# Side-chain replacements in a minibinder against Imm2

The target was the Streptomyces immunity protein Imm2: MPVYSSLTRALAEALLDILWFIDGSEDEQMDPDDAVKLLEGVALLVNKLSSDQRNELINLLGTMAEAEADSARREILEGFPEGFGLLEGAV

Starting minibinder: SDSFLEELLEAAEEEEDSEEDEFIIELFIMLMYLLDKLIEIFEKKIKKDGDDDGDKKKRLKKLIKVLKEMREVLKVAAEYIREKMKEAQ

Here is the predicted structure of the unmutated complex.
């Protein structure tokens, strides 16, 4: 069974969908410089998380990745912790 | 929109794990940050597009309106969770 509430999963799914959109956007849809700055801002927010919150996010993303049928989305879920520096405190 | 808000508020009312509530607030903050920045980016894009009659401009304005409404919904839901956290202390 998932450890997390339906609310927590819904918020994480929304976050992933938005990040997926940003990562997959074409230059015509979004200026690459704006996309990079947006993702850097998320990384800053992730950096403010406590160790317990980092671990919770890593666990949640892992649970979502295990349930994800689409290989491209699963790769993003699996790559998110390293891409945003979550593993620096958990390695 | 209104359906998303109703689902969020119902889920927040069912949330009873206070440790998870602090984590949930951080997720709300990340989402609101993303929405605020997307709104800024798309408003800038509208100003830069030179098309005076484009359906693209109308659709982008609709998108911005939806993003602003979602941001308000998330704000309301996050405040509800914060009030529950204060009551649990």
């Amino acid at each position: 069974m998932p450890v997390y509430s339906s609310l927590t999963r819904a918020l994480a799914e929304a976050l992933l969908d938005i990040l997926w959109f940003i990562d997959g956007s074409e230059d015509e849809q979004m200026d690459p410089d704006d996309a990079v700055k947006l993702l850097e801002g998320v990384a800053l927010l992730v950096n403010k998380l406590s160790s317990d919150q980092r671990n919770e996010l890593i666990n949640l993303l892992g649970t979502m990745a295990e349930a994800e049928a689409d290989s491209a989305r699963r790769e993003i879920l699996e790559g998110f912790p390293e891409g945003f520096g979550l593993l620096e405190g958990a390695v | 929109s209104d359906s998303f808000l109703e689902e969020l508020l119902e889920a927040a009312e069912e949330e009873e794990d206070s440790e998870e509530d602090e984590f949930i607030i951080e997720l709300f903050i990340m989402l609101m940050y993303l929405l605020d920045k997307l709104i800024e980016i798309f408003e800038k894009k509208i100003k830069k597009d030179g098309d005076d009659d484009g359906d693209k401009k109308k659709r982008l304005k609709k998108l911005i309106k939806v993003l602003k409404e979602m941001r308000e919904v998330l704000k309301v839901a996050a405040e509800y969770i914060r009030e529950k956290m204060k009551e649990a202390q």

All structures and binding outcomes here are computer predictions, not measurements.

## The middle of helix 2 and its neighbor, helix 1

The first variant changed binder Phe28 to Met and Leu34 to Phe. Phe28 had rested against target Leu11, and Leu34 against target Ile18, Leu19, Leu38 and Val42. The pair rendered the binder less sticky in the prediction, so the starting design remained the parent sequence. Met28 added target Leu7, and Phe34 added Leu15 and Ile22. Reaching more residues evidently did not mean fitting better, though neither replacement could be blamed alone.

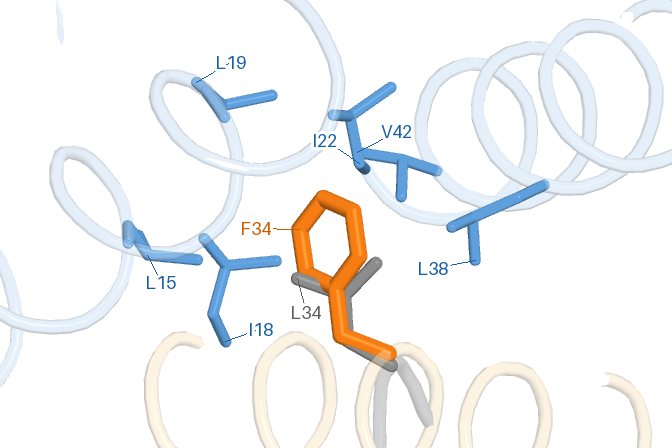
Leu34 to Phe among target Leu15, Ile18, Leu19, Ile22, Leu38 and Val42, with the old side chain gray, the new one orange and the target's residues blue. Throughout, dashed lines are the polar contacts of just the one model drawn; some don't hold up in repeat predictions, and the text doesn't count them.

In helix 1, binder Ala11, which touched target Leu7, was changed to Leu. With Leu11 in place, predicted binding was stronger, and this became the parent sequence. The leucine met target Ser6 as well as Leu7. Binder Phe4 and Glu7 also gained target contacts, while hydrogen bonds to target Ser5 disappeared. The larger nonpolar side chain probably filled spare room and reseated the helix.

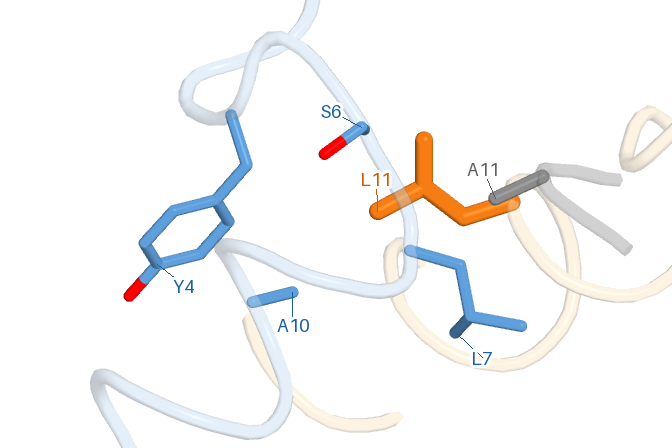
Ala11 to Leu, with target Tyr4, Ser6, Leu7 and Ala10.

Binder Ile24, another neighbor of target Leu7, was changed to Gln. The model showed essentially no change from the parent sequence, which was retained. Gln24 touched target Leu7 and Leu11 and hydrogen-bonded to Thr8. That bond may have just repaid the cost of putting an amide beside leucines.

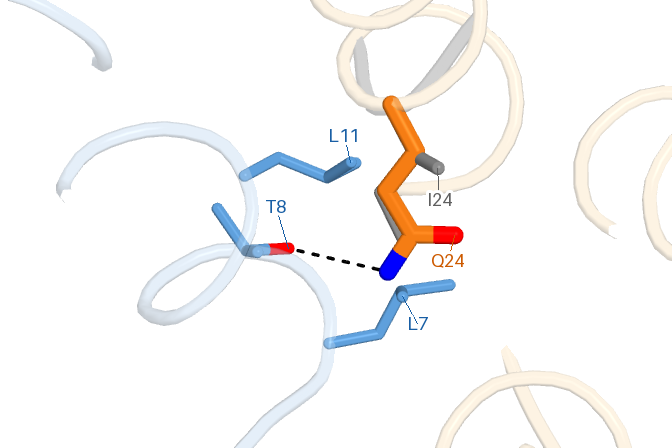
Ile24 to Gln, with target Leu7, Thr8 and Leu11.

Binder Glu7 to His was paired with Leu31 to Phe. Glu7 had lain along target Pro2, Val3 and Tyr4, hydrogen-bonding to the backbone of the latter two, while Leu31 touched target Leu11, Ala14 and Leu15. Together they made the binder far less sticky in the model and were dropped. His7 found no stable contact, and Phe31 added target Ile18. The lost backbone bonds were a plausible cause, but crowding by the ring could also have contributed.

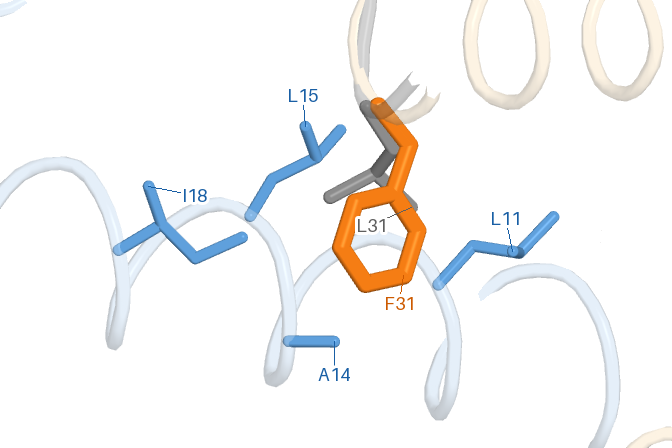
Leu31 to Phe, with target Leu11, Ala14, Leu15 and Ile18.

Another variant combined binder Tyr33 to Phe with Leu74 to Gln. Tyr33 had covered target Gly41, Val42 and Leu45, and Leu74, in helix 3, only grazed target Leu11. With both in place, computed binding was weaker than for the parent sequence. Each new residue kept the same neighbors, although binder Phe4 and Glu7 lost contacts. Removing the hydroxyl or putting a polar group near a leucine might have mattered, but the two could not be separated.

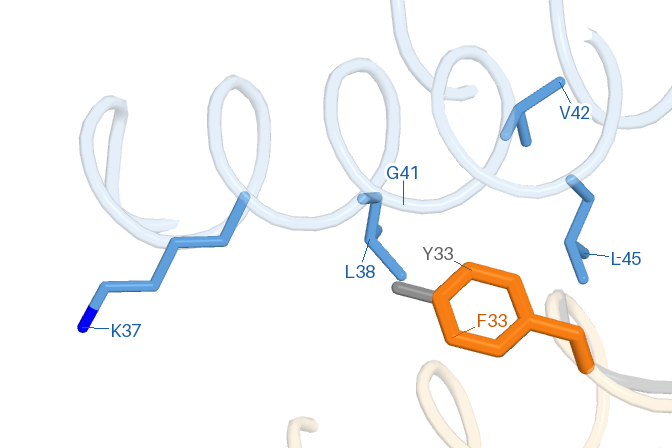
Tyr33 to Phe, with target Lys37, Leu38, Gly41, Val42 and Leu45.

## The start of helix 2 and the binder's N-terminus

Binder Phe23 to Thr came with Leu27 to Tyr. Phe23 had spanned target Thr8, Gln53, Glu56, Leu57 and Leu60, and Leu27 sat against target Thr8 and Leu11. The result was a large predicted regression from the parent sequence. Thr23 offered only a hydrogen bond to target Glu56, Tyr27 added Leu57, and binder Ile29 and Met30 lost nonpolar contacts. The pair probably disturbed the packing along this stretch of helix.

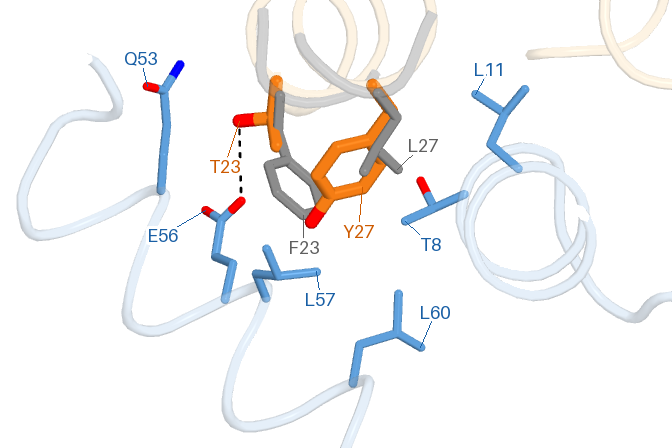
Phe23 to Thr and Leu27 to Tyr, with target Thr8, Leu11, Gln53, Glu56, Leu57 and Leu60.

Binder Phe4, lying against target Tyr4 and Ala14, was changed to Leu. This left the binder less sticky in the prediction and was not kept. Leu4 had no lasting hold on the target, and binder Glu7 lost contacts with target Val3 and Tyr4. An aromatic ring may have helped position this end of helix 1.

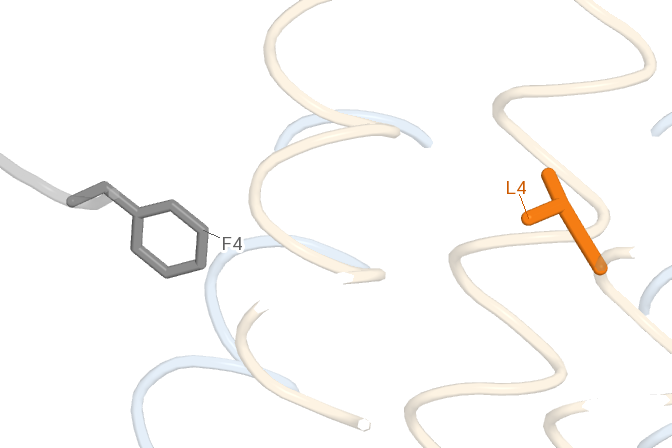
Phe4 to Leu, with the old binder laid onto the new pose and no target residue close enough to draw.

Binder Glu26, which leaned on target Leu49, was changed to Val. With Val26 in place, modelled binding was much weaker than for the parent sequence. Valine still touched Leu49, so the local contacts did not explain the drop. Binder Phe4 and Glu7 lost contacts farther away, and valine's poor helix-forming tendency may have played a part.

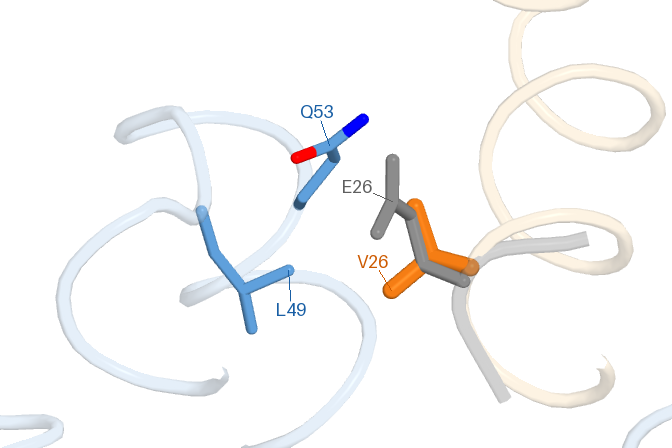
Glu26 to Val, with target Leu49 and Gln53.

Binder Ile24, beside target Leu7, was next changed to Met. The prediction marked a step back from the parent sequence. Met24 reached target Leu7, Thr8 and Leu11, but binder Phe4 and Glu7 again lost contacts. Like Gln, Met reached farther without helping, and it had no comparable hydrogen bond to Thr8, which might account for their difference.

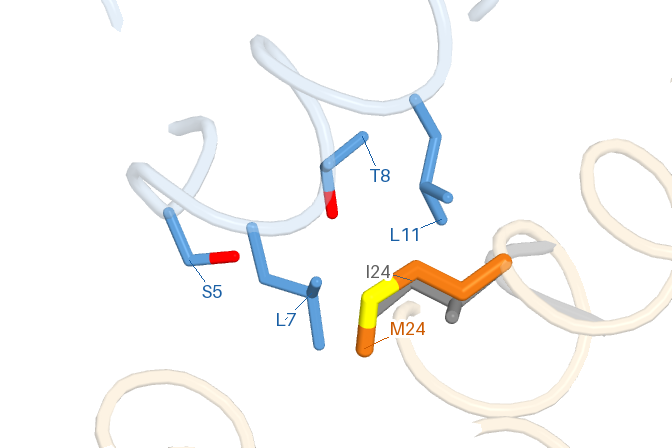
Ile24 to Met, with target Ser5, Leu7, Thr8 and Leu11.

Binder Phe23 to Leu altered the ring spanning target Thr8, Gln53, Glu56, Leu57 and Leu60. It made the binder less sticky in the model, and Phe stayed. Leu23 held only target Glu56 and Leu57, suggesting that this site needed breadth as well as nonpolar character.

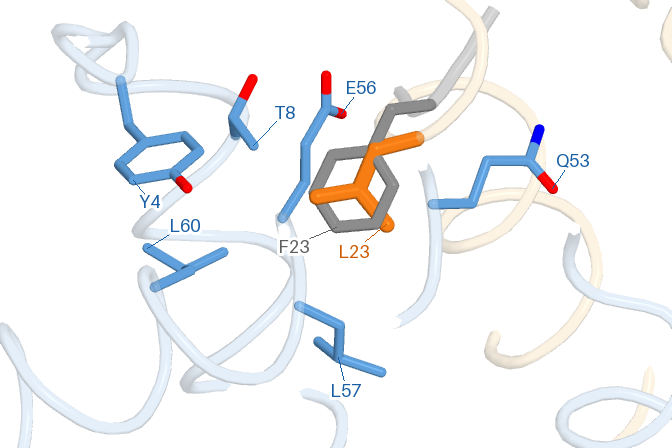
Phe23 to Leu, with target Tyr4, Thr8, Gln53, Glu56, Leu57 and Leu60.

Binder Phe4, against target Tyr4 and Ala14, was then changed to Tyr. With that replacement, predicted binding was stronger, and the variant became the parent sequence, carrying Leu11 with it. The new ring only brushed target Tyr4, Ala10 and Ala14, so direct packing did not explain the gain. Elsewhere, binder Tyr33 gained a hydrogen bond to the backbone of target Leu38, binder Lys45 met target Gln29, and binder Leu63 met target Phe21. A small shift of the whole binder may have been responsible.

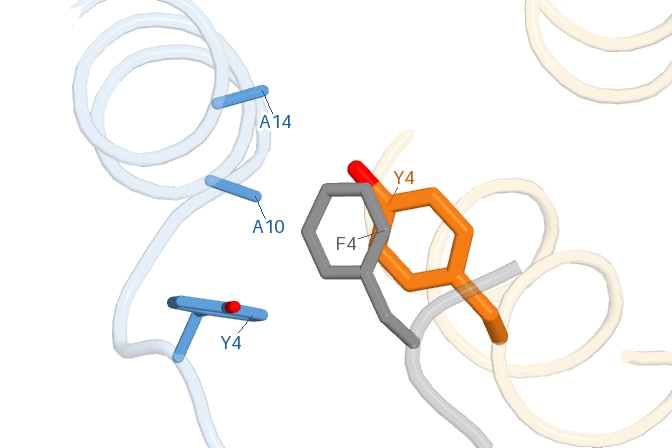
Phe4 to Tyr, with target Tyr4, Ala10 and Ala14.

Binder Phe23 to Leu was repeated in this background, where the ring touched target Thr8, Gln53, Glu56 and Leu57. The model showed a large regression from the parent sequence. Leu23 again kept only target Glu56 and Leu57, and binder Glu7 lost contacts with target Pro2 and Val3. The same replacement cost more here, perhaps because the adjusted pose relied more on the ring.

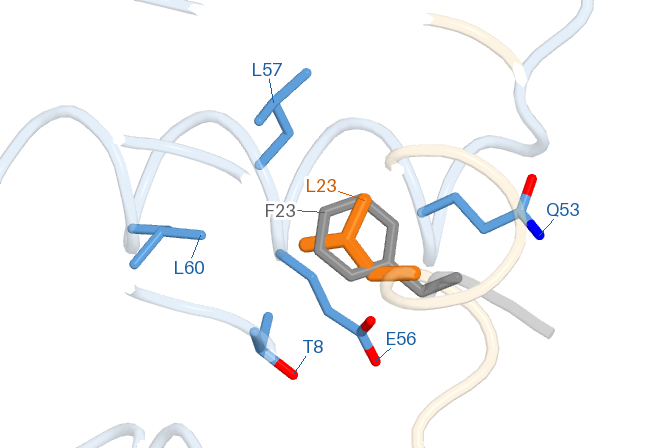
Phe23 to Leu, with target Thr8, Gln53, Glu56, Leu57 and Leu60.

## The central leucines and the target's N-terminal loop

Binder Leu34, nestled against target Ile18, Leu38 and Val42, was changed to Ala. This rendered the binder less sticky in the prediction and was discarded. Ala34 hardly reached those residues or Leu15, and binder Tyr33 lost its hold on target Leu38. A methyl group probably left this hydrophobic site underfilled.

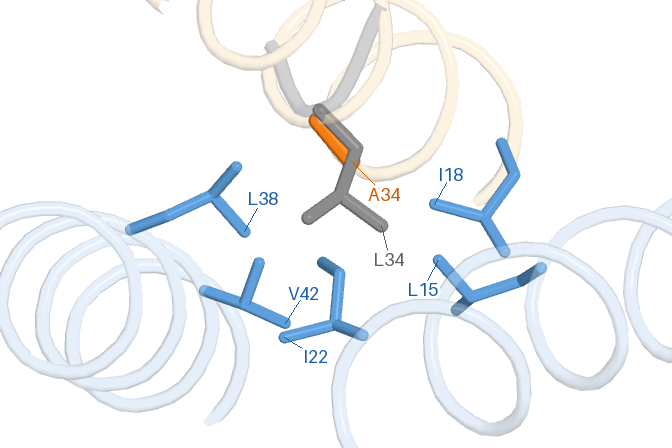
Leu34 to Ala, with target Leu15, Ile18, Ile22, Leu38 and Val42.

Binder Glu7 to Met replaced the residue that touched target Pro2 and Val3 and hydrogen-bonded to the backbone of Val3 and Tyr4. With Met7 in place, computed binding was weaker than for the parent sequence. Like His before it, Met made no consistent target contact. The loop's exposed backbone amides likely suited a carboxylate, which methionine could not mimic.

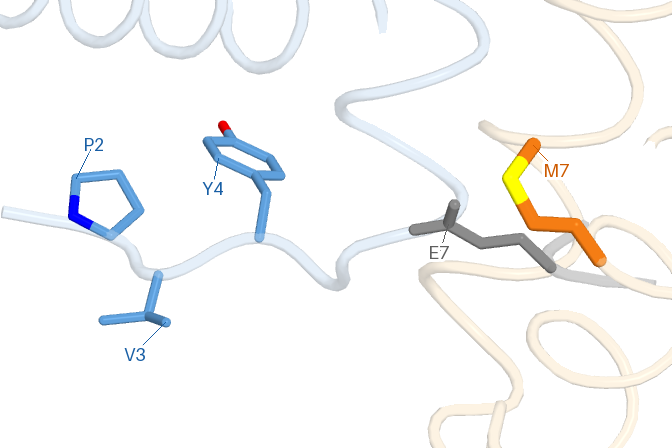
Glu7 to Met, with target Pro2, Val3 and Tyr4.

Binder Leu27, packed against target Thr8 and Leu11, was changed to Asn. Predicted binding fell far below that of the parent sequence. The model could not place the binder reliably, so no new contacts could be read. Burying a short polar amide at a largely nonpolar site was probably too costly.

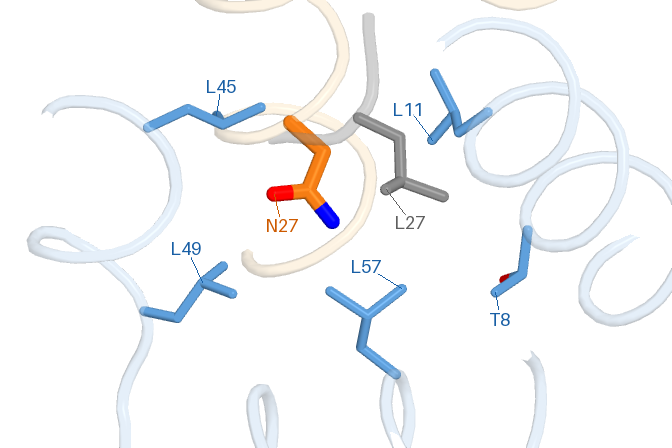
Leu27 to Asn, with target Thr8, Leu11, Leu45, Leu49 and Leu57.

The same Leu27, against target Thr8 and Leu11, was then changed to Arg. This made the binder far less sticky in the model, and Leu stayed. Again no dependable arrangement emerged. Arginine would have brought both bulk and charge to a site that, judging also from Asn and the Tyr-containing pair, preferred a compact hydrocarbon.

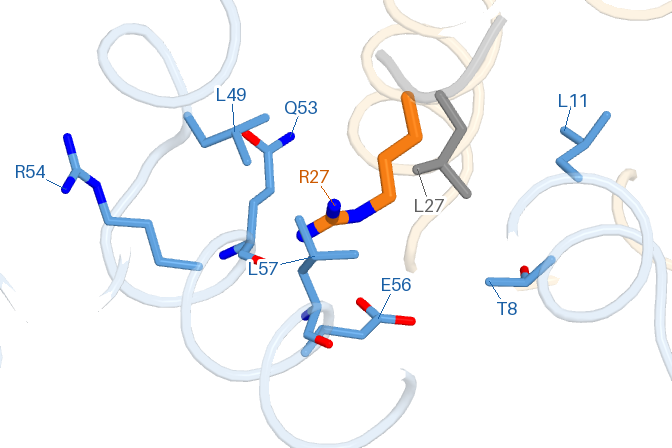
Leu27 to Arg laid onto the earlier design's pose, with target Thr8, Leu11, Leu49, Gln53, Arg54, Glu56 and Leu57.

## Helix 3 and the patch around target Leu57

Binder Lys56 to Leu was combined with Leu74 to Phe. Lys56 had formed a salt bridge with target Glu28, and Leu74 only skimmed target Leu11. With both in place, predicted binding was stronger, and this became the parent sequence. Leu56 made only light contact with target Glu28 and Gln29, whereas Phe74 settled against target Leu11. Binder Leu38 also gained target Ile22 and Met30, and binder Phe42 gained target Gln29. Better nonpolar packing may have outweighed the lost salt bridge, but neither replacement was tested alone.

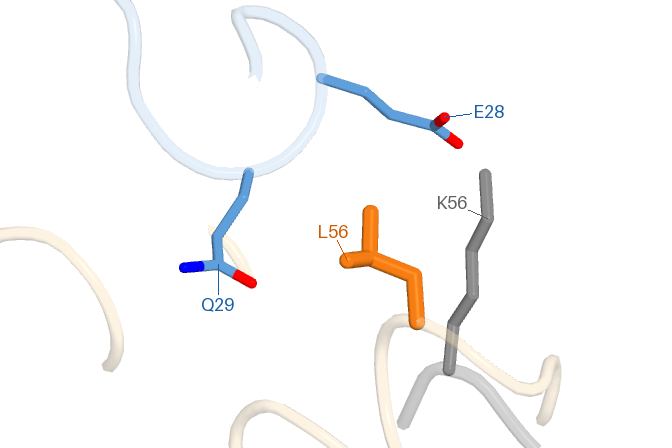
Lys56 to Leu, with target Glu28 and Gln29.

Binder Phe23, still across target Thr8, Gln53, Glu56 and Leu57, was changed to Lys. The prediction was a large regression from the parent sequence, with no trustworthy bound arrangement. Although target Glu56 offered an opposite charge, a flexible lysine presumably could not replace the ring's broad packing.

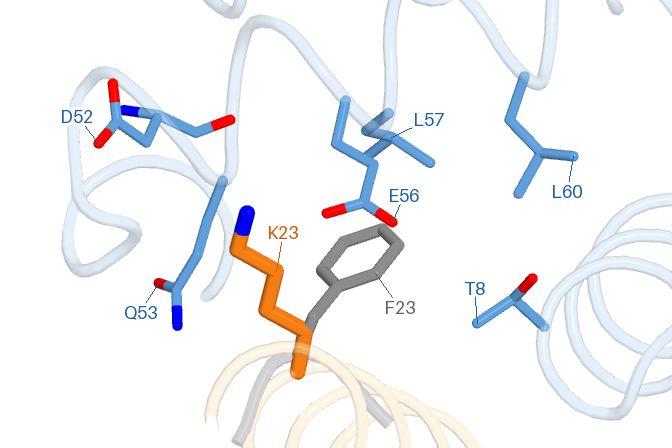
Phe23 to Lys laid onto the earlier design's pose, with target Thr8, Asp52, Gln53, Glu56, Leu57 and Leu60.

## The resulting interface

The best design carried Phe4 to Tyr, Ala11 to Leu, Lys56 to Leu and Leu74 to Phe. It had a confidently modelled interface and was predicted to bind far better than the starting design.

Its sequence: SDSYLEELLELAEEEEDSEEDEFIIELFIMLMYLLDKLIEIFEKKIKKDGDDDGDLKKRLKKLIKVLKEMREVFKVAAEYIREKMKEAQ

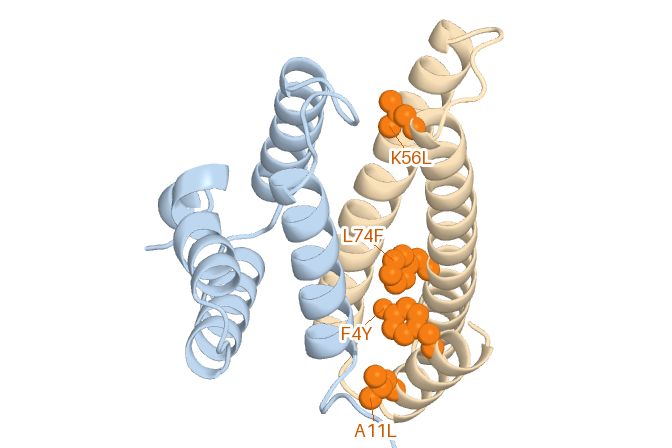
The whole final complex, with the target pale blue, the binder pale orange and the side chains that differ from the start as orange spheres.

The predictions favored a mostly nonpolar face on binder helix 2. Position 23 needed a broad ring such as Phe over target Thr8, Gln53, Glu56 and Leu57. Leu suited position 27, against target Thr8 and Leu11, and position 34, against target Ile18, Leu38 and Val42. Binder Met30, Leu31, Tyr33, Leu38 and Phe42 extended that face, though none was varied alone. Position 24 accepted Ile or Gln, and Glu was preferred to Val at 26.

On helix 1, the predictions favored Leu at 11 against target Leu7, an aromatic at 4 with Tyr ahead of Phe, and Glu at 7 to hydrogen-bond with the target's N-terminal backbone. On helix 3, Leu56 and Phe74 were favored as a pair. They argued against shrinking positions 23 or 34, putting polar or charged groups at 23 or 27, giving up the carboxylate at 7, and assuming that a side chain touching more of the target would bind it better.